# Substitutions in a minibinder against 3-hydroxyanthranilate 3,4-dioxygenase

The starting design is a 92-residue minibinder modelled against 3-hydroxyanthranilate 3,4-dioxygenase from Pseudonocardia. All structures and binding effects here are computed, and none has been measured.

Target: MTEISEPVRFDGWIDEHRHLLRPPVGNKQLHEGAEDLIVMVVGGPNQRQDYHVDPYEEWFFQIKGDIHVHLVTDEGPRTVHIREGESWLLPAGVPHSPQRPQEGSIGLVVEQVRKAGTLEKFQWYAHTAGSATLVHEVELQVSDIRADLPPVFAEFYEKTLPTLTDADGAPLSREALSPAR

Starting design: QDESEESTVSFFFLNIDDFQLRIDIKKREIGEKRAELSIIISVSPKDAGSKPPVRSRINLTVKKETDKELLAFLQAANQIAAYVKLARRLAQ

Computed backbone of the complex, before any changes:
């Protein structure tokens, strides 16, 4: 159980796994099998419309390139920019949607390994200027993100989104799921 | 920004295979002529209390005169199979 591994040369690790730090995968855990911490190396490009609600904090650090994270706070939508070399701590329970537009960007995201029974949420919002309105949310226990989440996302885009309407009762466009520029 | 507190319109239960579904229909008024209709589908194993449910929430903006129960039922019917399948996977 308690196995003491050797330190990892980060730049060498990046070179070895660079193909996973871009679509379709986008990320890889630096230390597989860890008991309490998930240390994820995340690349780009990857831009997304879903928001995640994590019951635990998430720590972000940008090694190369800039990202931004769309949030929905109690005061409304907000975007946090994390530039190369910057550290940022996301509070638990804040809906967030990281945007990694640049190919070749590299970041760290540190999270807790979820205890059994932990519920997480994935959300979609309809955006207007300065406002975000929740249109869909799925709450579930996630055991394997690669197996559990694709059906959730597919159900939303294929089955649920076509049924949604904007504030005027017209069909909700997919473009409305992203914050306005 | 909420203009009024969310209130319950109705709820009902279905049993499908090893699962119990609870469907809650709720509303919240937004302005004078519209409401937000919320359809909440909870899929739980019948062995209640041992496993958390998969829960889905869909919010629609509708006119106040819309037959909310009918619309919510049709919306739920679109999605029941997908969420039972997901809940079955997660119960493994």

The binder's fourth strand pairs with a target strand, with binder R55, R57 and N59 making backbone hydrogen bonds to target E139, E137 and V135. Alongside, the binder's helix presents Q75, Q79, Y83, R89 and L90 to the target's helices and strand. Each mutant is made from, and compared with, the best design so far, called the working design.

## L to H at position 90

Binder L90, near the end of the helix, rests against target L140 and D148. Histidine there brings a large predicted loss. It keeps both contacts and hydrogen-bonds to the target Q141 backbone, but binder I58, Q79 and Y83 each lose an interaction. The ring may shift how the helix sits.

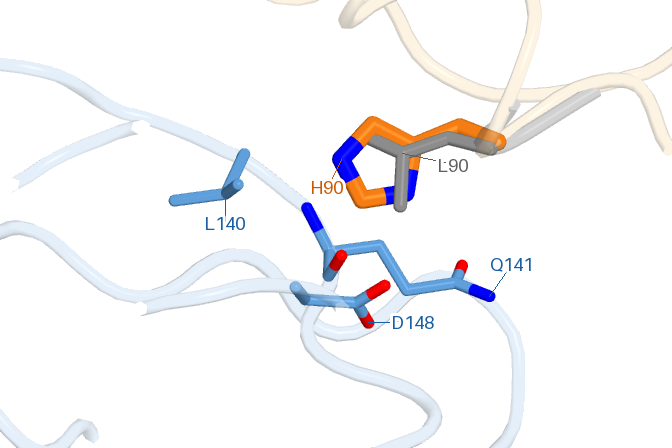
L to H at position 90 near target L140, Q141 and D148, with the old side chain gray, the new one orange and target residues blue. Each close-up shows one of several predicted models, with close polar atoms joined by dashes; a bond that most other predictions lack is treated as absent in the text.

## Y to R at position 83

Binder Y83 hydrogen-bonds to target H136 and E155 and lies against V138 and E155. The arginine mutant is expected to be a much weaker binder, and it cannot be placed reliably. A flexible, charged chain probably cannot replace the ring's flat packing surface, even beside a glutamate.

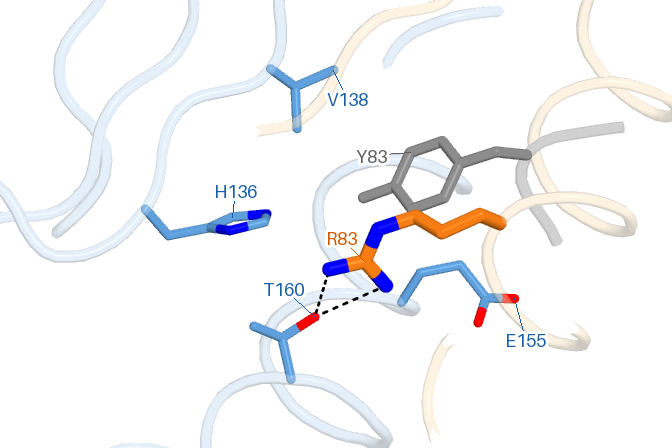
Y to R at position 83, with target H136, V138, E155 and T160.

## N to D at position 59

Binder N59 pairs with and leans on target V135, and hydrogen-bonds to the L134 backbone. With aspartate, predicted binding is far weaker and the pose is uncertain. Aspartate has a similar shape but lacks the amide hydrogen-bond donor, and its charge may suit this acidic region poorly.

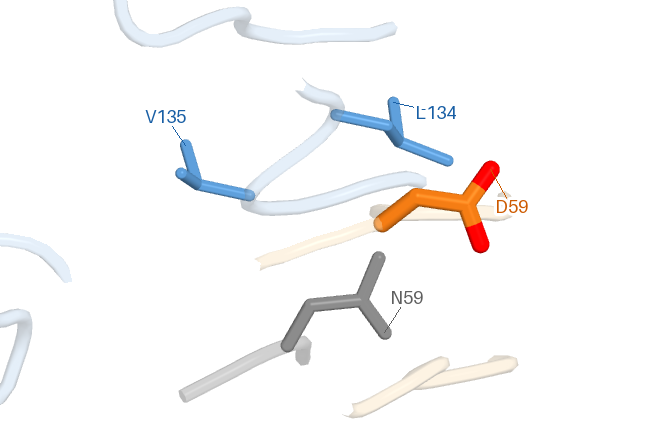
L134 and V135 of the target with N to D at position 59, laid onto the earlier pose.

## L to Q at position 90

Glutamine replaces the binder leucine that touches target L140 and D148. The result is a much poorer predicted binder with no dependable pose. Lost hydrophobic contact may be costly with these neighbours around it.

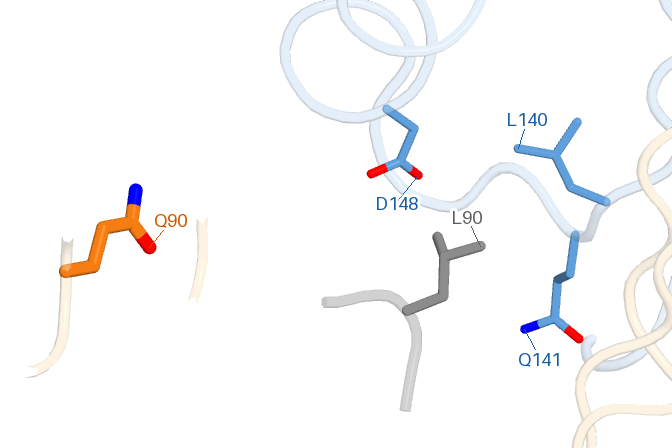
L to Q at position 90 on the earlier pose, with target L140, Q141 and D148.

## R to G at position 34 and N to R at position 59

Binder R34, on the third strand, hydrogen-bonds to the target A167 backbone, while N59 meets target L134 and V135. The predicted loss is large, and the binding mode is unresolved. Glycine could loosen its strand and arginine could crowd the pairing, but their effects cannot be separated.

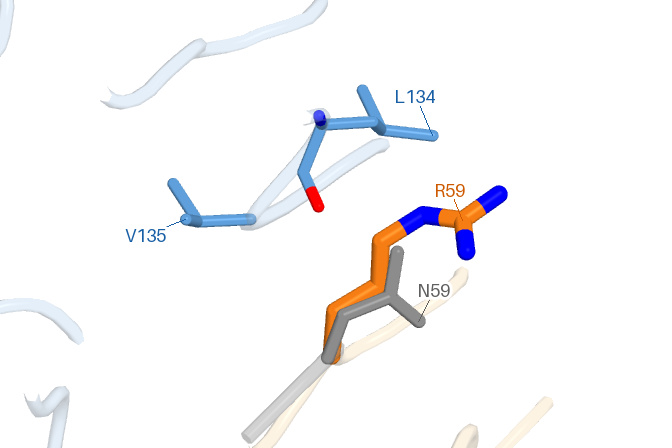
N to R at position 59 on the earlier pose, with target L134 and V135.

## V to R at position 54

Binder V54, on the pairing strand, only grazes target V138 and E139. Arginine makes predicted binding much weaker and leaves no reliable pose. The light contacts do not explain this, though a small, strand-favoring residue may be needed here.

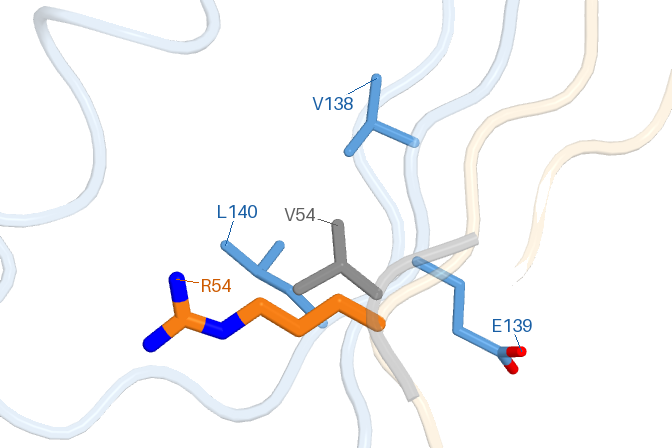
V to R at position 54 on the earlier pose, with target V138, E139 and L140.

## Y to Q at position 83 and R to E at position 89

Binder Y83 reaches target H136, V138 and E155, and R89 hydrogen-bonds to the target A147 backbone. This mutant is expected to be a far weaker binder, with its placement in doubt. It both removes the ring and puts a negative charge near target D148, and either could be responsible.

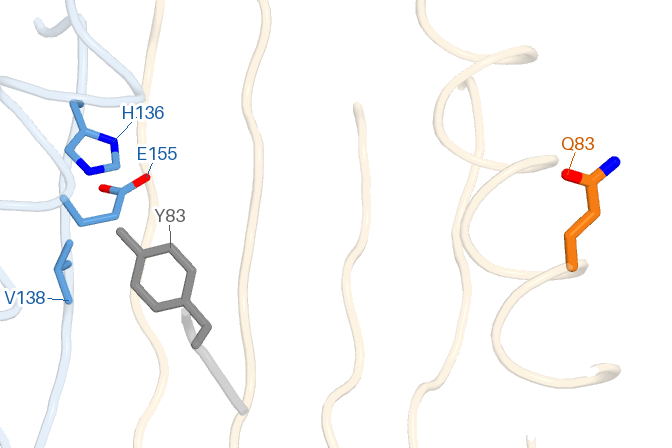
Y to Q at position 83 on the earlier pose, with target H136, V138 and E155.

## R to M at position 34 and R to A at position 57

Binder R34 bonds to the target A167 backbone, and R57 uses its own backbone to hold target H136 and E137. The pair gives a large predicted loss. A57 keeps the backbone bonds and M34 touches target D168, while binder I58 leaves H136. Removing positive charge beside acidic target residues is a plausible cause.

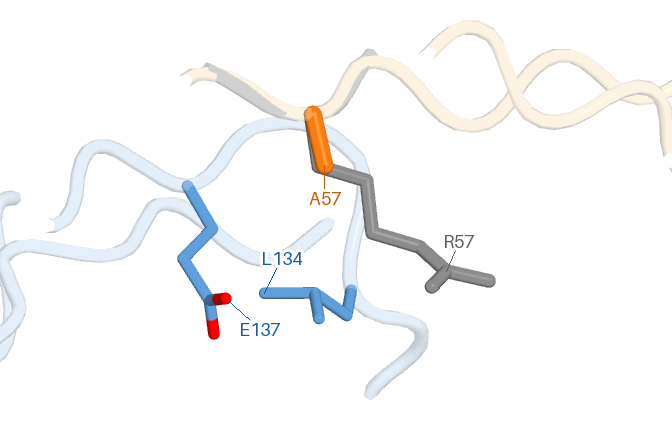
R to A at position 57, with target L134 and E137.

## L to F at position 86

Binder L86, on the helix, brushes target L140, D148 and V152. Phenylalanine makes a far poorer predicted binder. The ring settles against target P151 and V152, and contacts rearrange along the helix. Some form, but binder Q75 loses its bond to target T163 and Q79 its bond to E155. The extra bulk may displace the helix.

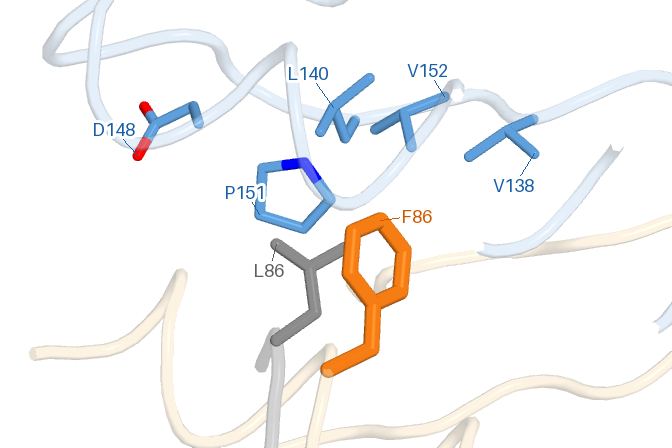
L to F at position 86, with target V138, L140, D148, P151 and V152.

## E to L at position 36

Binder E36, on the third strand, makes only slight contact with target T133 and L134. With leucine, predicted binding is weaker. The new side chain finds no lasting target contact, which suggests that hydrophobic surface has little to offer here.

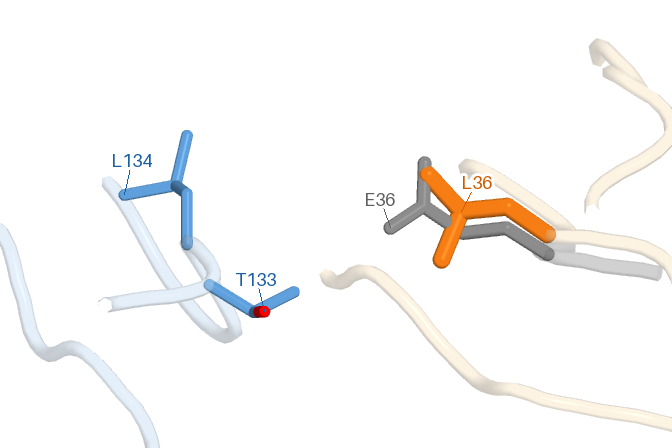
E to L at position 36, with target T133 and L134.

## S to Q at position 56 and R to Y at position 57

Binder S56 sits loosely by target H136, E137 and V138, and R57 pairs with the target strand. The predicted loss is large, and no trustworthy pose emerges. Crowding by glutamine or the missing charge beside target E137 could each contribute.

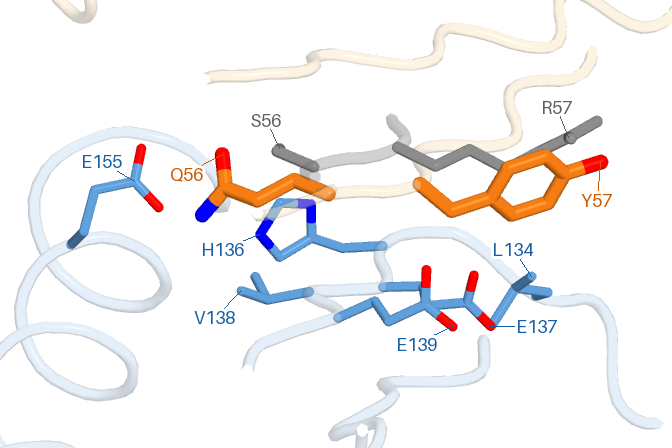
S to Q at position 56 and R to Y at position 57 on the earlier pose, with target L134, H136, E137, V138, E139 and E155.

## T to W at position 61

Binder T61, on the pairing strand, makes a backbone hydrogen bond to target T165 and touches A167. The tryptophan mutant is expected to be a weaker binder. It keeps the bond and spreads over target T133, V135, D166 and A167. Binder R89 gains a salt bridge to target D148, while Y83 leaves V138. These contacts give no clear reason for the loss.

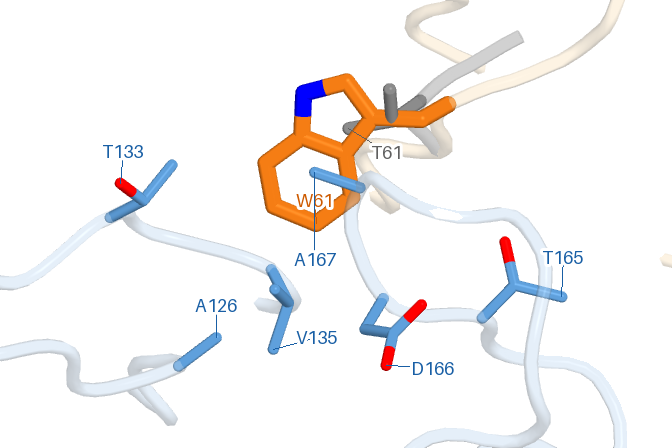
T to W at position 61, with target A126, T133, V135, T165, D166 and A167.

## L to F at positions 86 and 90

Binder L86 lies lightly by target L140, D148 and V152, and L90 rests on L140 and D148. Together the substitutions give a predicted loss, though a smaller one than F86 alone. F86 meets target P151, V152 and E155, and F90 keeps the leucine's partners. Binder Q79 replaces Q75 at target T163, again suggesting a shifted helix.

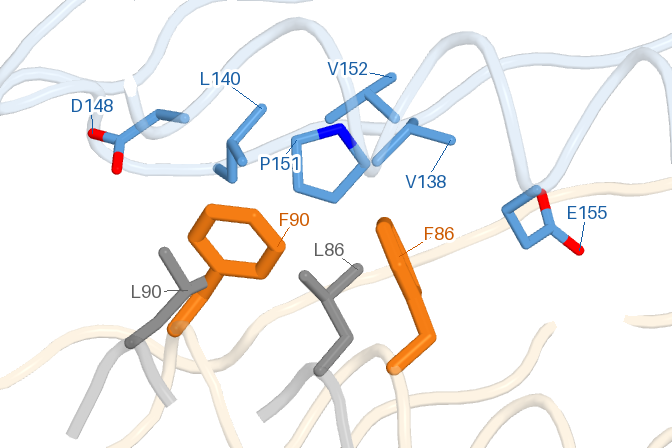
L to F at positions 86 and 90, with the old binder laid onto the new pose and target V138, L140, D148, P151, V152 and E155.

## E to R at position 36

Arginine replaces the binder glutamate that skims target T133 and L134. Predicted binding is stronger, and this mutant becomes the working design. R36 hydrogen-bonds to the target L134 backbone, and binder R89 gains a salt bridge to target D148. Since leucine also removed the acid without benefit, arginine's reach, donor groups or positive charge probably matter.

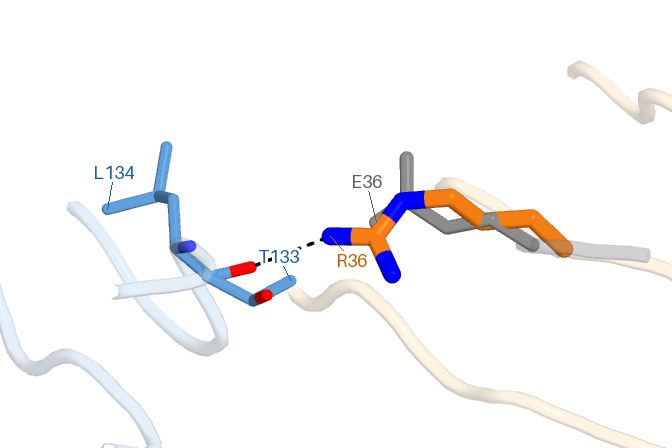
E to R at position 36, with target T133 and L134.

## T to V at position 61

Valine, similar in shape but without a hydroxyl, replaces the binder threonine that meets target T165 and A167. The mutant is a much poorer predicted binder. V61 still touches A167, but the backbone bond to T165 disappears. Threonine may help position the strand here, and tryptophan, which kept that bond, cost less.

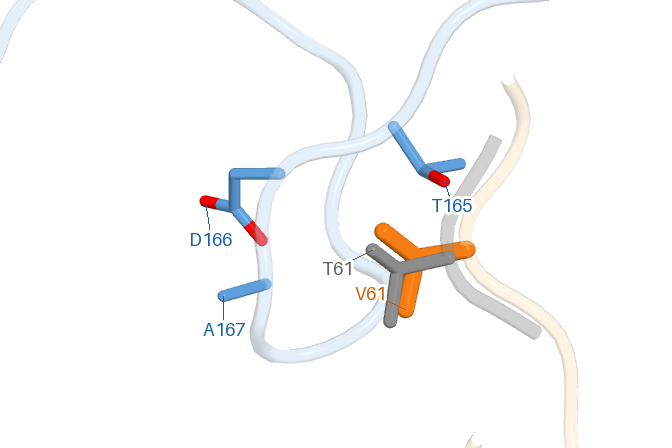
T to V at position 61, with target T165, D166 and A167.

## I to T at position 58

In the working design, binder I58 on the pairing strand lies against target T160. Threonine brings a predicted gain and is carried forward with R36. T58 gives up that contact and hydrogen-bonds to target H136. It likely suits the site by keeping a branched, strand-favoring shape while offering the histidine a polar partner.

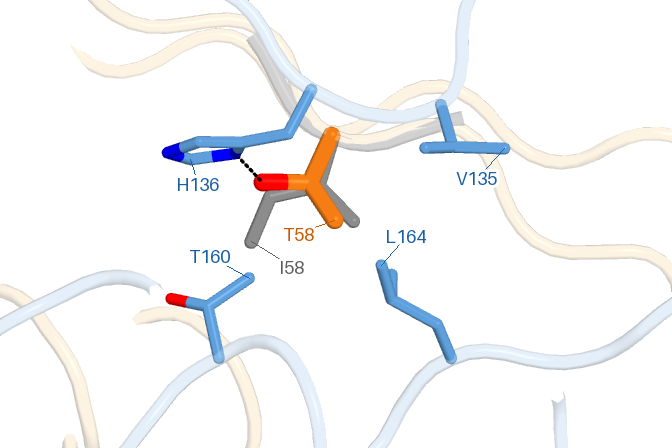
I to T at position 58, with target V135, H136, T160 and L164.

## Q to A at position 75

Binder Q75, on the helix, touches and hydrogen-bonds to target T163. With alanine, predicted binding is far weaker. A75 holds no steady target contact, and binder N78 loses a bond to the target K159 backbone. Glutamine's length and amide probably secure this part of the helix.

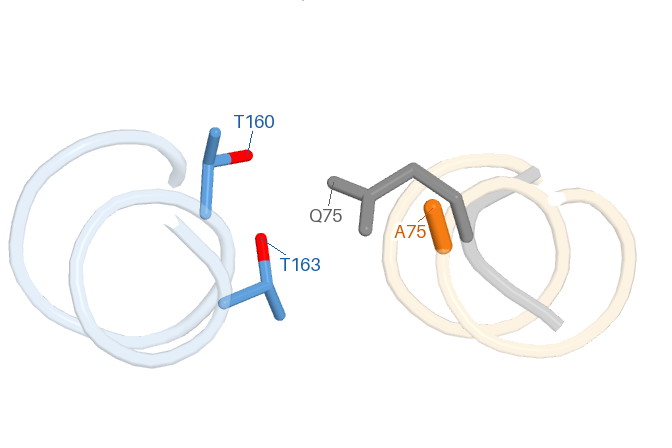
Q to A at position 75, with target T160 and T163.

## L to I at position 86 and L to Q at position 90

In the working design, binder L86 touches target L140, and L90 touches L140 and D148. The mutant is expected to be a stronger binder, and both substitutions are kept. I86 fits against target L140, D148 and P151, while Q90 hydrogen-bonds to D148 and the Q141 backbone. Binder V54, Q79 and A82 gain packing contacts, although Q79 and Y83 lose hydrogen bonds to target T160 and H136.

Q90 alone gave a large predicted loss in the starting design. I86 may supply the packing that frees it for a polar role, but R36 and T58 are also present now, so neither substitution can take the credit alone.

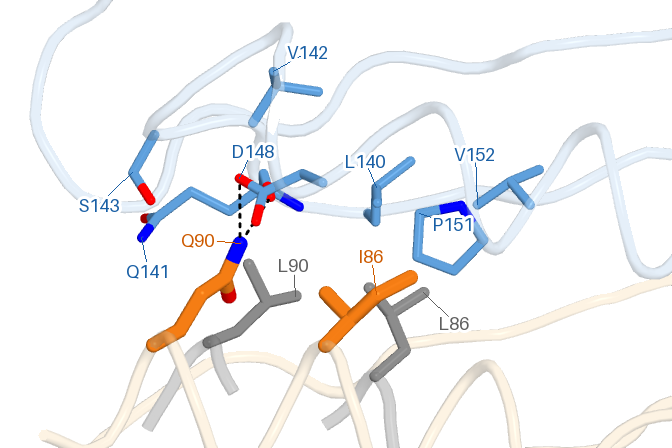
L to I at position 86 and L to Q at position 90, with target L140, Q141, V142, S143, D148, P151 and V152.

## The final design

The best design overall carries R36, T58, I86 and Q90. Its predicted binding is far stronger than the starting design's, and its interface is modelled with confidence.

Final design: QDESEESTVSFFFLNIDDFQLRIDIKKREIGEKRARLSIIISVSPKDAGSKPPVRSRTNLTVKKETDKELLAFLQAANQIAAYVKIARRQAQ

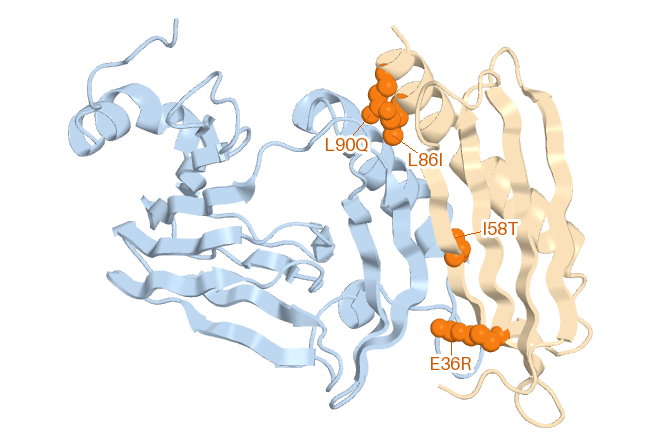
The final complex, with the target pale blue, the binder pale orange and the side chains that differ from the start as orange spheres.

## What this target wants

The predictions favor a binder strand paired with target V135 to E139, with compact side chains along it: valine at 54, threonine at 58, asparagine at 59 and threonine at 61. They also favor positive charge around this acidic site. In the final model, binder R34, R55, R57 and R89 form salt bridges with target D168, E139, E137 and D148, though none was substituted alone. Arginine at 36 adds a bond to the target backbone.

On the binder helix, the predictions favor glutamine at 75 for target T163, tyrosine at 83 against target V138, and isoleucine at 86 together with glutamine at 90 around target L140 and D148.

They disfavor aspartate at 59, leucine at 36, valine or tryptophan at 61, alanine at 75, phenylalanine at 86, and histidine or an otherwise unaccompanied glutamine at 90. Arginine fares badly at 54 and 83, so charge needs the right position. Added contacts are likewise no guarantee of a predicted gain, especially when existing ones shift to make room.